Side-chain replacements in a minibinder against an antibiotic biosynthesis monooxygenase

The target is an antibiotic biosynthesis monooxygenase from Microbacteriaceae, or possibly one domain of it. Its site spans a helical surface, the loop that follows and neighboring strands, and is met by a two-helix binder of 70 residues. All complexes here are computer models, and every outcome is a prediction drawn from them, not a measurement.

Target sequence: MSIVVIATITPQDGKLPELTAAFEEATPLVQQEPGCEQYALYSDGSVIVTIERWASPEALEAHLAAPAVTALLARAGSLLAAAPEIRTIEALGFGDAVKGD

Starting binder: SLEEAENYLMFVEAILDHLAELTLKQIEKAEEAGEDVEKAAKYYLKKYEKKADVLLKAYADFVEELEKKQ

The predicted pose of the binder on its target:
């Protein structure tokens, strides 16, 4: 069962570039993790938003303690102004599989 | 600094909270499927503990490195 995750990560004032660089470094590593179906990074200039899809709860569980995450923490763990907002949701599967998710 | 350690822990705690929510959902789904809830809970909580240990070690390592910079 596919799991969708949306996370909003809020950096301290002036730290968005450093946070962005940390996610840029981590992204290809996360994308190689077993069961990673999507790991996409977005920003509005103030926060970073991840939109993720994992093949199973087990794949997401493994990701949350995987080397890519601990490396991200090492580089960016102290840069936040607030606790990340993380939501787990399920795809409703409407329409075309590529366009609809 | 103390502020850096607090911010790092805040990030780690958010990940741990997310992992805990996932763990509870997995146990709930096992119950809905008619599985042995006690056995499922033992299995999923043990997996949670192993992952939590990894994240808490990352925090401990970060704090240790901060102490070396003082």
């Amino acid at each position: 069962m596919s799991i969708v995750v949306i996370a909003t990560i809020t950096p301290q004032d002036g730290k968005l570039p450093e946070l962005t660089a940390a996610f840029e470094e981590a992204t290809p590593l996360v994308q190689q993790e077993p069961g990673c179906e999507q790991y996409a990074l977005y920003s509005d200039g103030s926060v970073i938003v991840t939109i993720e899809r994992w093949a199973s709860p087990e794949a997401l569980e493994a990701h949350l303690a995987a080397p890519a995450v601990t490396a991200l923490l090492a580089r960016a763990g102290s840069l936040l102004a607030a606790a990340p907002e993380i939501r787990t949701i399920e795809a409703l599967g409407f329409g075309d599989a590529v366009k609809g998710d | 600094s103390l502020e850096e350690a607090e911010n790092y822990l805040m990030f780690v705690e958010a990940i741990l909270d997310h992992l805990a929510e996932l763990t509870l959902k997995q146990i709930e789904k096992a119950e809905e499927a008619g599985e042995d809830v006690e056995k499922a809970a033992k299995y999923y909580l043990k997996k949670y503990e192993k992952k939590a240990d990894v994240l808490l070690k990352a925090y401990a390592d970060f704090v240790e490195e901060l102490e070396k910079k003082q």

Each design makes replacements in the binder and is compared with the parent sequence, the best one so far.

Design 1. Replacing phenylalanine 11 with tryptophan is predicted to be neutral. On the first helix, Phe11 rests against the target's Leu73, Gly77, Leu80 and Pro84. The larger ring also reaches target Ile9, Leu19, Phe23, Leu72 and Ala76, while binder Val12 loses target Leu73. The extra burial brings no clear gain, and the parent sequence stays.

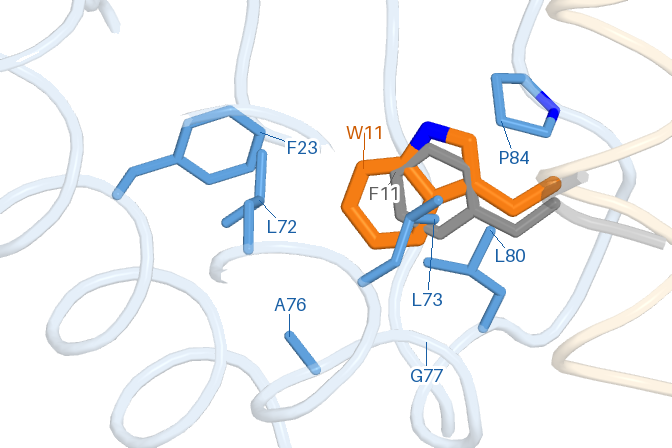
Phenylalanine 11 to tryptophan near target Phe23, Leu73 and Leu80, with the old side chain gray, the new one orange and target residues blue. Here and below, any dashes link polar atoms that lie close in one sampled model; the text follows the consensus of the predictions, so the two can differ.

Design 2. Together, methionine 10 to lysine, glutamine 26 to tryptophan, tyrosine 44 to phenylalanine and phenylalanine 62 to tyrosine are predicted to be strongly deleterious. Lys10 keeps the target's Ala82 and Ala83 but loses Leu80, and Tyr62 only grazes target Ser78. Trp26 gains a hydrogen bond to target Glu61, while position 44 was marginal already. No single replacement can be blamed.

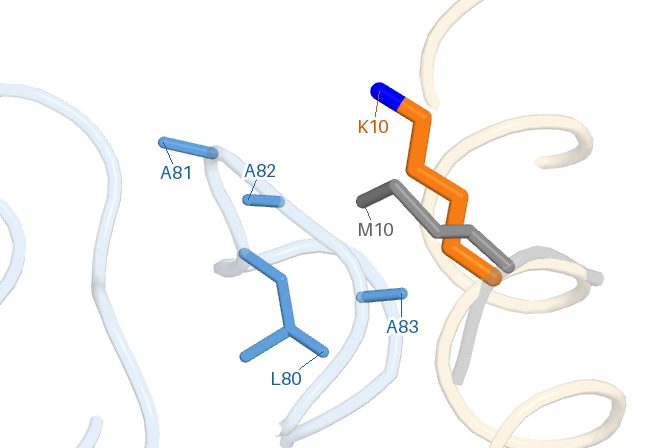
Methionine 10 to lysine beside target Leu80, Ala82 and Ala83.

Design 3. Changing tyrosine 8 to aspartate, phenylalanine 11 to histidine, isoleucine 15 to leucine and valine 54 to alanine is predicted to be strongly deleterious. No reliable binding arrangement emerges. The original residues at 8, 11 and 15 all cover the target's Leu73, so making two of them polar plausibly undermines that greasy patch.

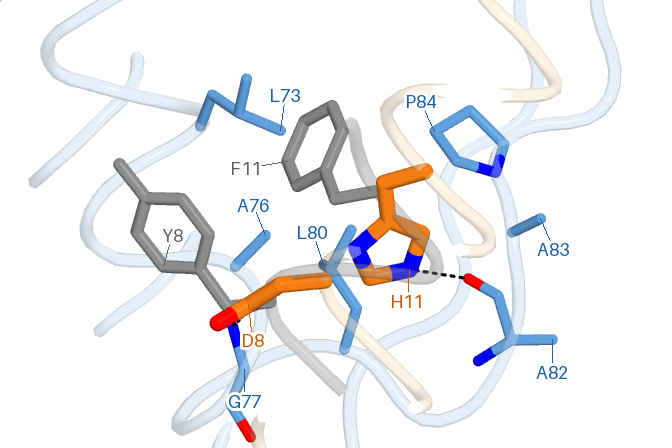
Phenylalanine 11 to histidine and tyrosine 8 to aspartate near target Leu73, Gly77 and Leu80.

Design 4. On its own, methionine 10 to arginine is predicted to be strongly deleterious. Met10 lies across the target's Leu80, Ala82 and Ala83, whereas arginine retains only Ala83. This nonpolar stretch of loop has no acidic side chain to pair with the charge, which may explain the penalty.

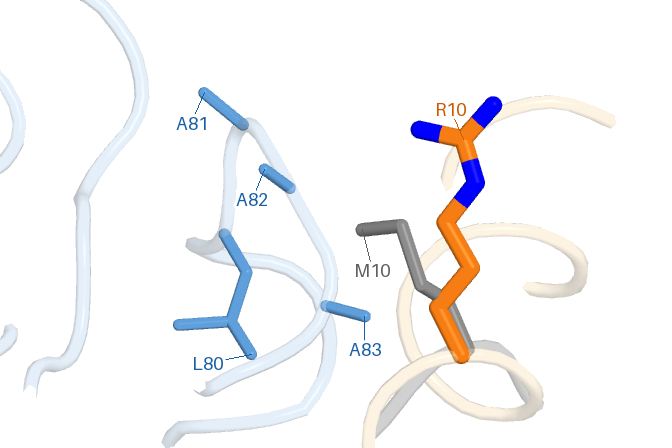
Methionine 10 to arginine beside target Leu80, Ala82 and Ala83.

Design 5. Tyrosine 48 to phenylalanine is predicted to be neutral. Either ring, on the second helix, merely brushes the target's Glu61, so the hydroxyl appears dispensable. The replacement is not kept.

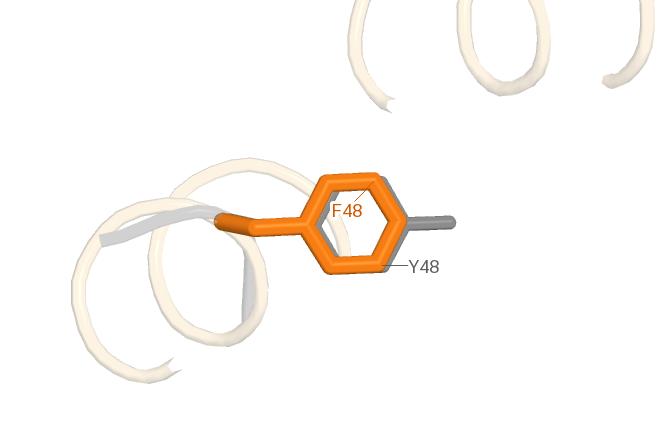
Tyrosine 48 to phenylalanine, with no target residue close enough to draw.

Design 6. The replacement of glutamate 4 with valine is predicted to be deleterious. Glu4, near the start of the first helix, leans on the target's Ser78. Valine scarcely reaches it, and binder Phe62 loses it too. A short, branched side chain may suit this polar edge, and the helix itself, less well.

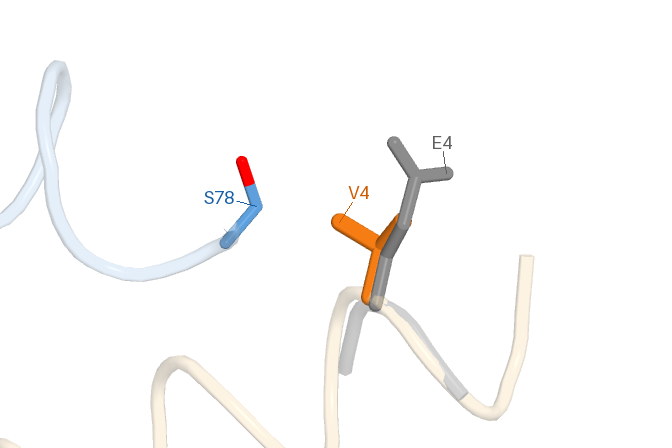
Glutamate 4 to valine beside target Ser78.

Design 7. Alanine 14 to lysine, isoleucine 15 to glutamate, lysine 29 to arginine and valine 54 to isoleucine are jointly predicted to be strongly deleterious. The binder cannot be placed with confidence. In the parent sequence, Ala14 meets the target's Pro84 and Ile15 meets its Leu64 and Leu73, so charges on these nonpolar surfaces are likely, though unproven, culprits.

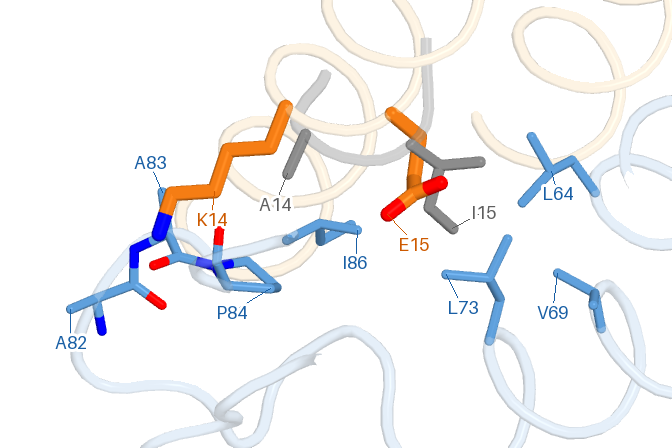
Isoleucine 15 to glutamate and alanine 14 to lysine, laid onto the earlier design's pose near target Leu64, Leu73 and Pro84.

Design 8. Tyrosine 8 to leucine is predicted to be strongly deleterious. Both residues contact the target's Leu73 and Gly77, but a backbone-to-backbone hydrogen bond with Gly77 disappears. Binder Met10, Phe11 and Phe62 also lose hold of target Leu80, Gly77 and Ser78, respectively. The aromatic ring may seat the helix against this loop.

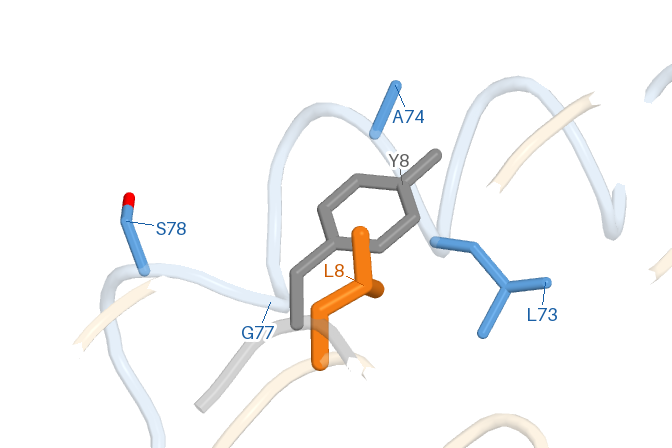
Tyrosine 8 to leucine beside target Leu73 and Gly77.

Design 9. Combining phenylalanine 11 to tryptophan, valine 12 to tryptophan, glutamine 26 to leucine and leucine 55 to tryptophan is predicted to be strongly deleterious. The model finds no dependable pose. Since Trp11 alone is tolerated, suspicion falls on the others or their combination. Large rings may be too bulky where Val12 meets the target's Leu73 and Leu55 meets its Ala65.

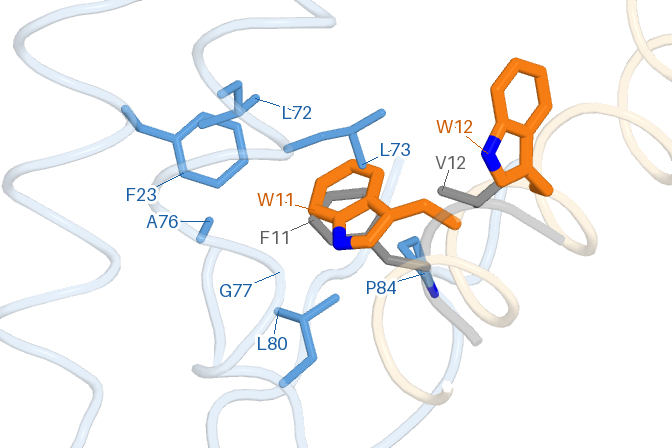
Phenylalanine 11 to tryptophan and valine 12 to tryptophan near target Phe23, Leu73 and Leu80.

Design 10. Methionine 10 to glutamate is predicted to be strongly deleterious. Like arginine, glutamate holds on to the target's Ala83 and gives up Leu80 and Ala82. Charge of either sign seems unwelcome here.

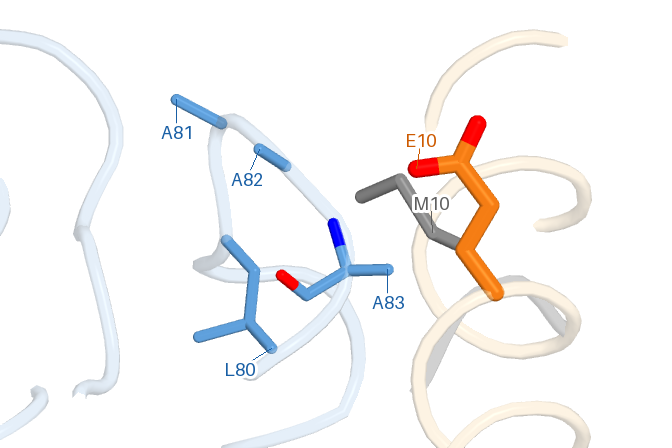
Methionine 10 to glutamate beside target Leu80, Ala82 and Ala83.

Design 11. Replacing glutamine 26 with arginine is predicted to be beneficial. Gln26, late in the first helix, rests on the target's Pro57. Arginine keeps that contact and forms salt bridges with target Glu58 and Glu61, although binder Lys47 gives up its own bridge to Glu61. Engaging both acids probably outweighs that loss. This design becomes the parent sequence.

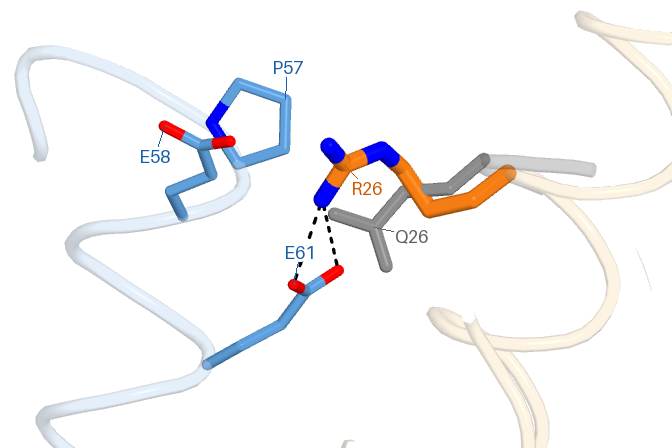
Glutamine 26 to arginine beside target Pro57, Glu58 and Glu61.

Design 12. Leucine 55 to isoleucine is predicted to be strongly deleterious. In the current parent sequence, Leu55 only skims the target's Leu64, Val69 and Leu73, whereas isoleucine settles against Leu73. These contacts do not explain the result. Branching close to the backbone might disturb the second helix.

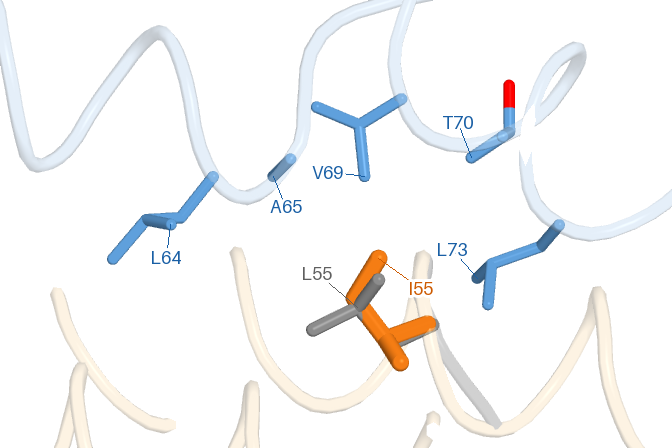
Leucine 55 to isoleucine near target Leu64, Val69 and Leu73.

Design 13. Asparagine 7 to serine is predicted to be beneficial. Asn7 sits against the target's Ser78. Serine keeps this contact and hydrogen-bonds to the backbone of target Gly77, Leu79 and Leu80, though binder Phe11 slips off Gly77. The small hydroxyl-bearing side chain seems to fit the loop's turn closely. Ser7 joins Arg26 in the parent sequence.

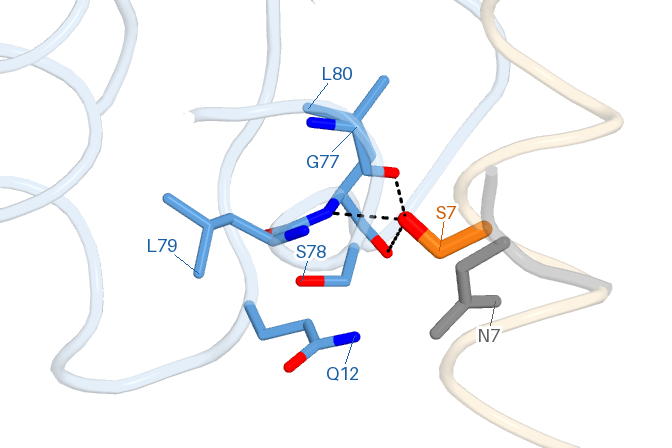
Asparagine 7 to serine beside target Gly77, Ser78, Leu79 and Leu80.

Design 14. A design with glutamate 4 to valine, serine 7 to tyrosine, tyrosine 8 to threonine and methionine 10 to arginine is predicted to be strongly deleterious. Hydrogen bonds from binder positions 7 and 8 to the target's backbone vanish, and Arg10 again retains only target Ala83. Val4 still touches target Ser78 this time. Both Val4 and Arg10 were unfavorable alone, so the penalty may be shared.

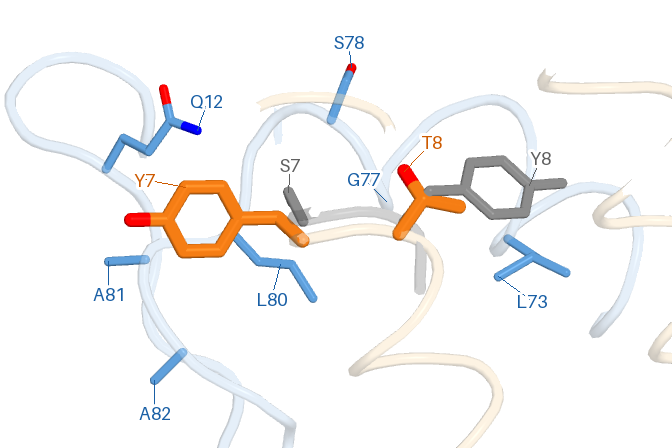
Serine 7 to tyrosine and tyrosine 8 to threonine near target Leu73, Gly77, Ser78 and Leu80.

Design 15. Methionine 10 to asparagine is predicted to be neutral. Asparagine loses the target's Leu80 and Ala82, just as arginine and glutamate do, so lost packing alone cannot account for their penalties. Charge is the likelier cause, although the parent sequence has changed since those comparisons. Met10 is retained.

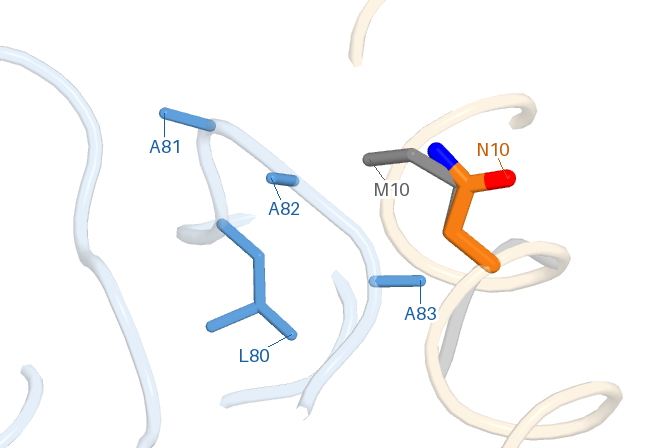
Methionine 10 to asparagine beside target Leu80, Ala82 and Ala83.

Design 16. Glutamate 3 to arginine, tyrosine 8 to phenylalanine, phenylalanine 11 to tryptophan and lysine 69 to glutamine are together predicted to be beneficial. Phe8 preserves the packing and the backbone hydrogen bond to the target's Gly77. Trp11 again extends to target Ile9, Leu19, Phe23 and Leu72, while binder positions 3 and 69 make no lasting target contact. Deeper burial may help, but Trp11 alone was neutral earlier, so the credit belongs to the set. All four enter the parent sequence.

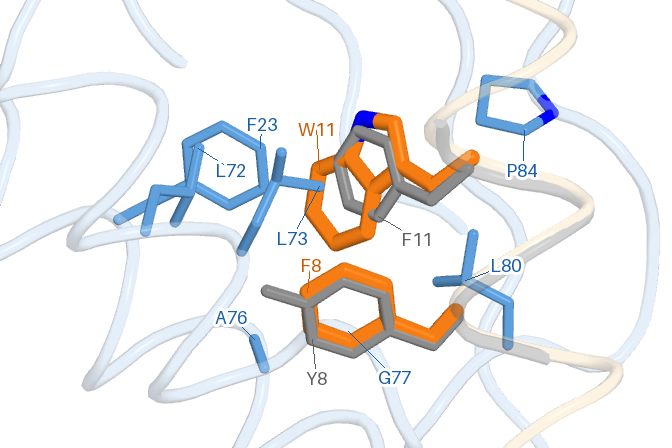
Phenylalanine 11 to tryptophan and tyrosine 8 to phenylalanine near target Phe23, Leu73, Gly77 and Leu80.

Design 17. Changing glutamate 4 to glycine, phenylalanine 8 to tyrosine, valine 12 to leucine and lysine 51 to glutamate is predicted to be deleterious. Gly4 has little hold on the target's Ser78, and Glu51 puts a negative charge beside target Glu61. Tyr8 keeps the same contacts, and position 12 contributes little either way. Repulsion and a looser helix end are plausible causes that cannot be separated here.

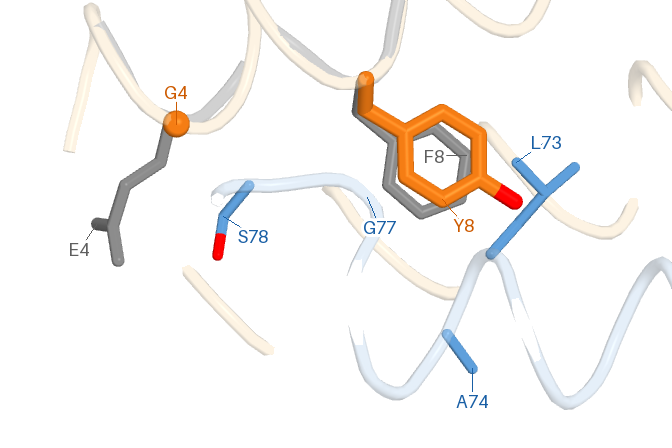
Phenylalanine 8 to tyrosine and glutamate 4 to glycine near target Leu73, Gly77 and Ser78.

Design 16 is the best overall. It carries Arg3, Ser7, Phe8, Trp11, Arg26 and Gln69, has a confidently modeled interface, and is predicted to be a large improvement on the start.

Final binder: SLREAESFLMWVEAILDHLAELTLKRIEKAEEAGEDVEKAAKYYLKKYEKKADVLLKAYADFVEELEKQQ

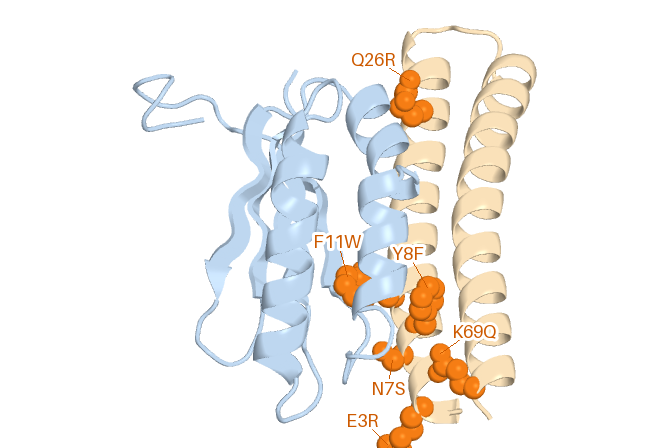
The whole final complex, with the target pale blue, the binder pale orange and side chains that differ from the start as orange spheres.

Against this target, the predictions favor a first helix with a nonpolar center and matched polar ends. In the center, binder position 8 suits an aromatic ring over the target's Leu73 and Gly77, and position 11 takes phenylalanine or tryptophan, the latter reaching toward target Phe23. Binder Ala14 and Ile15 continue this face across target Pro84, Leu64 and Leu73, and binder His18 hydrogen-bonds to target Thr88, though none of these three was varied alone.

At one end, the models favor serine at binder position 7 to bond with the target's loop backbone, and retain Glu4 beside target Ser78. At the other, they favor arginine at 26 facing target Glu58 and Glu61. They disfavor charge at binder position 10, leucine at 8, valine at 4 and isoleucine at 55. Less certainly, because the evidence comes from combined replacements, they argue against charges elsewhere on the nonpolar face, bulky rings at 12 and 55, and an acid at 51.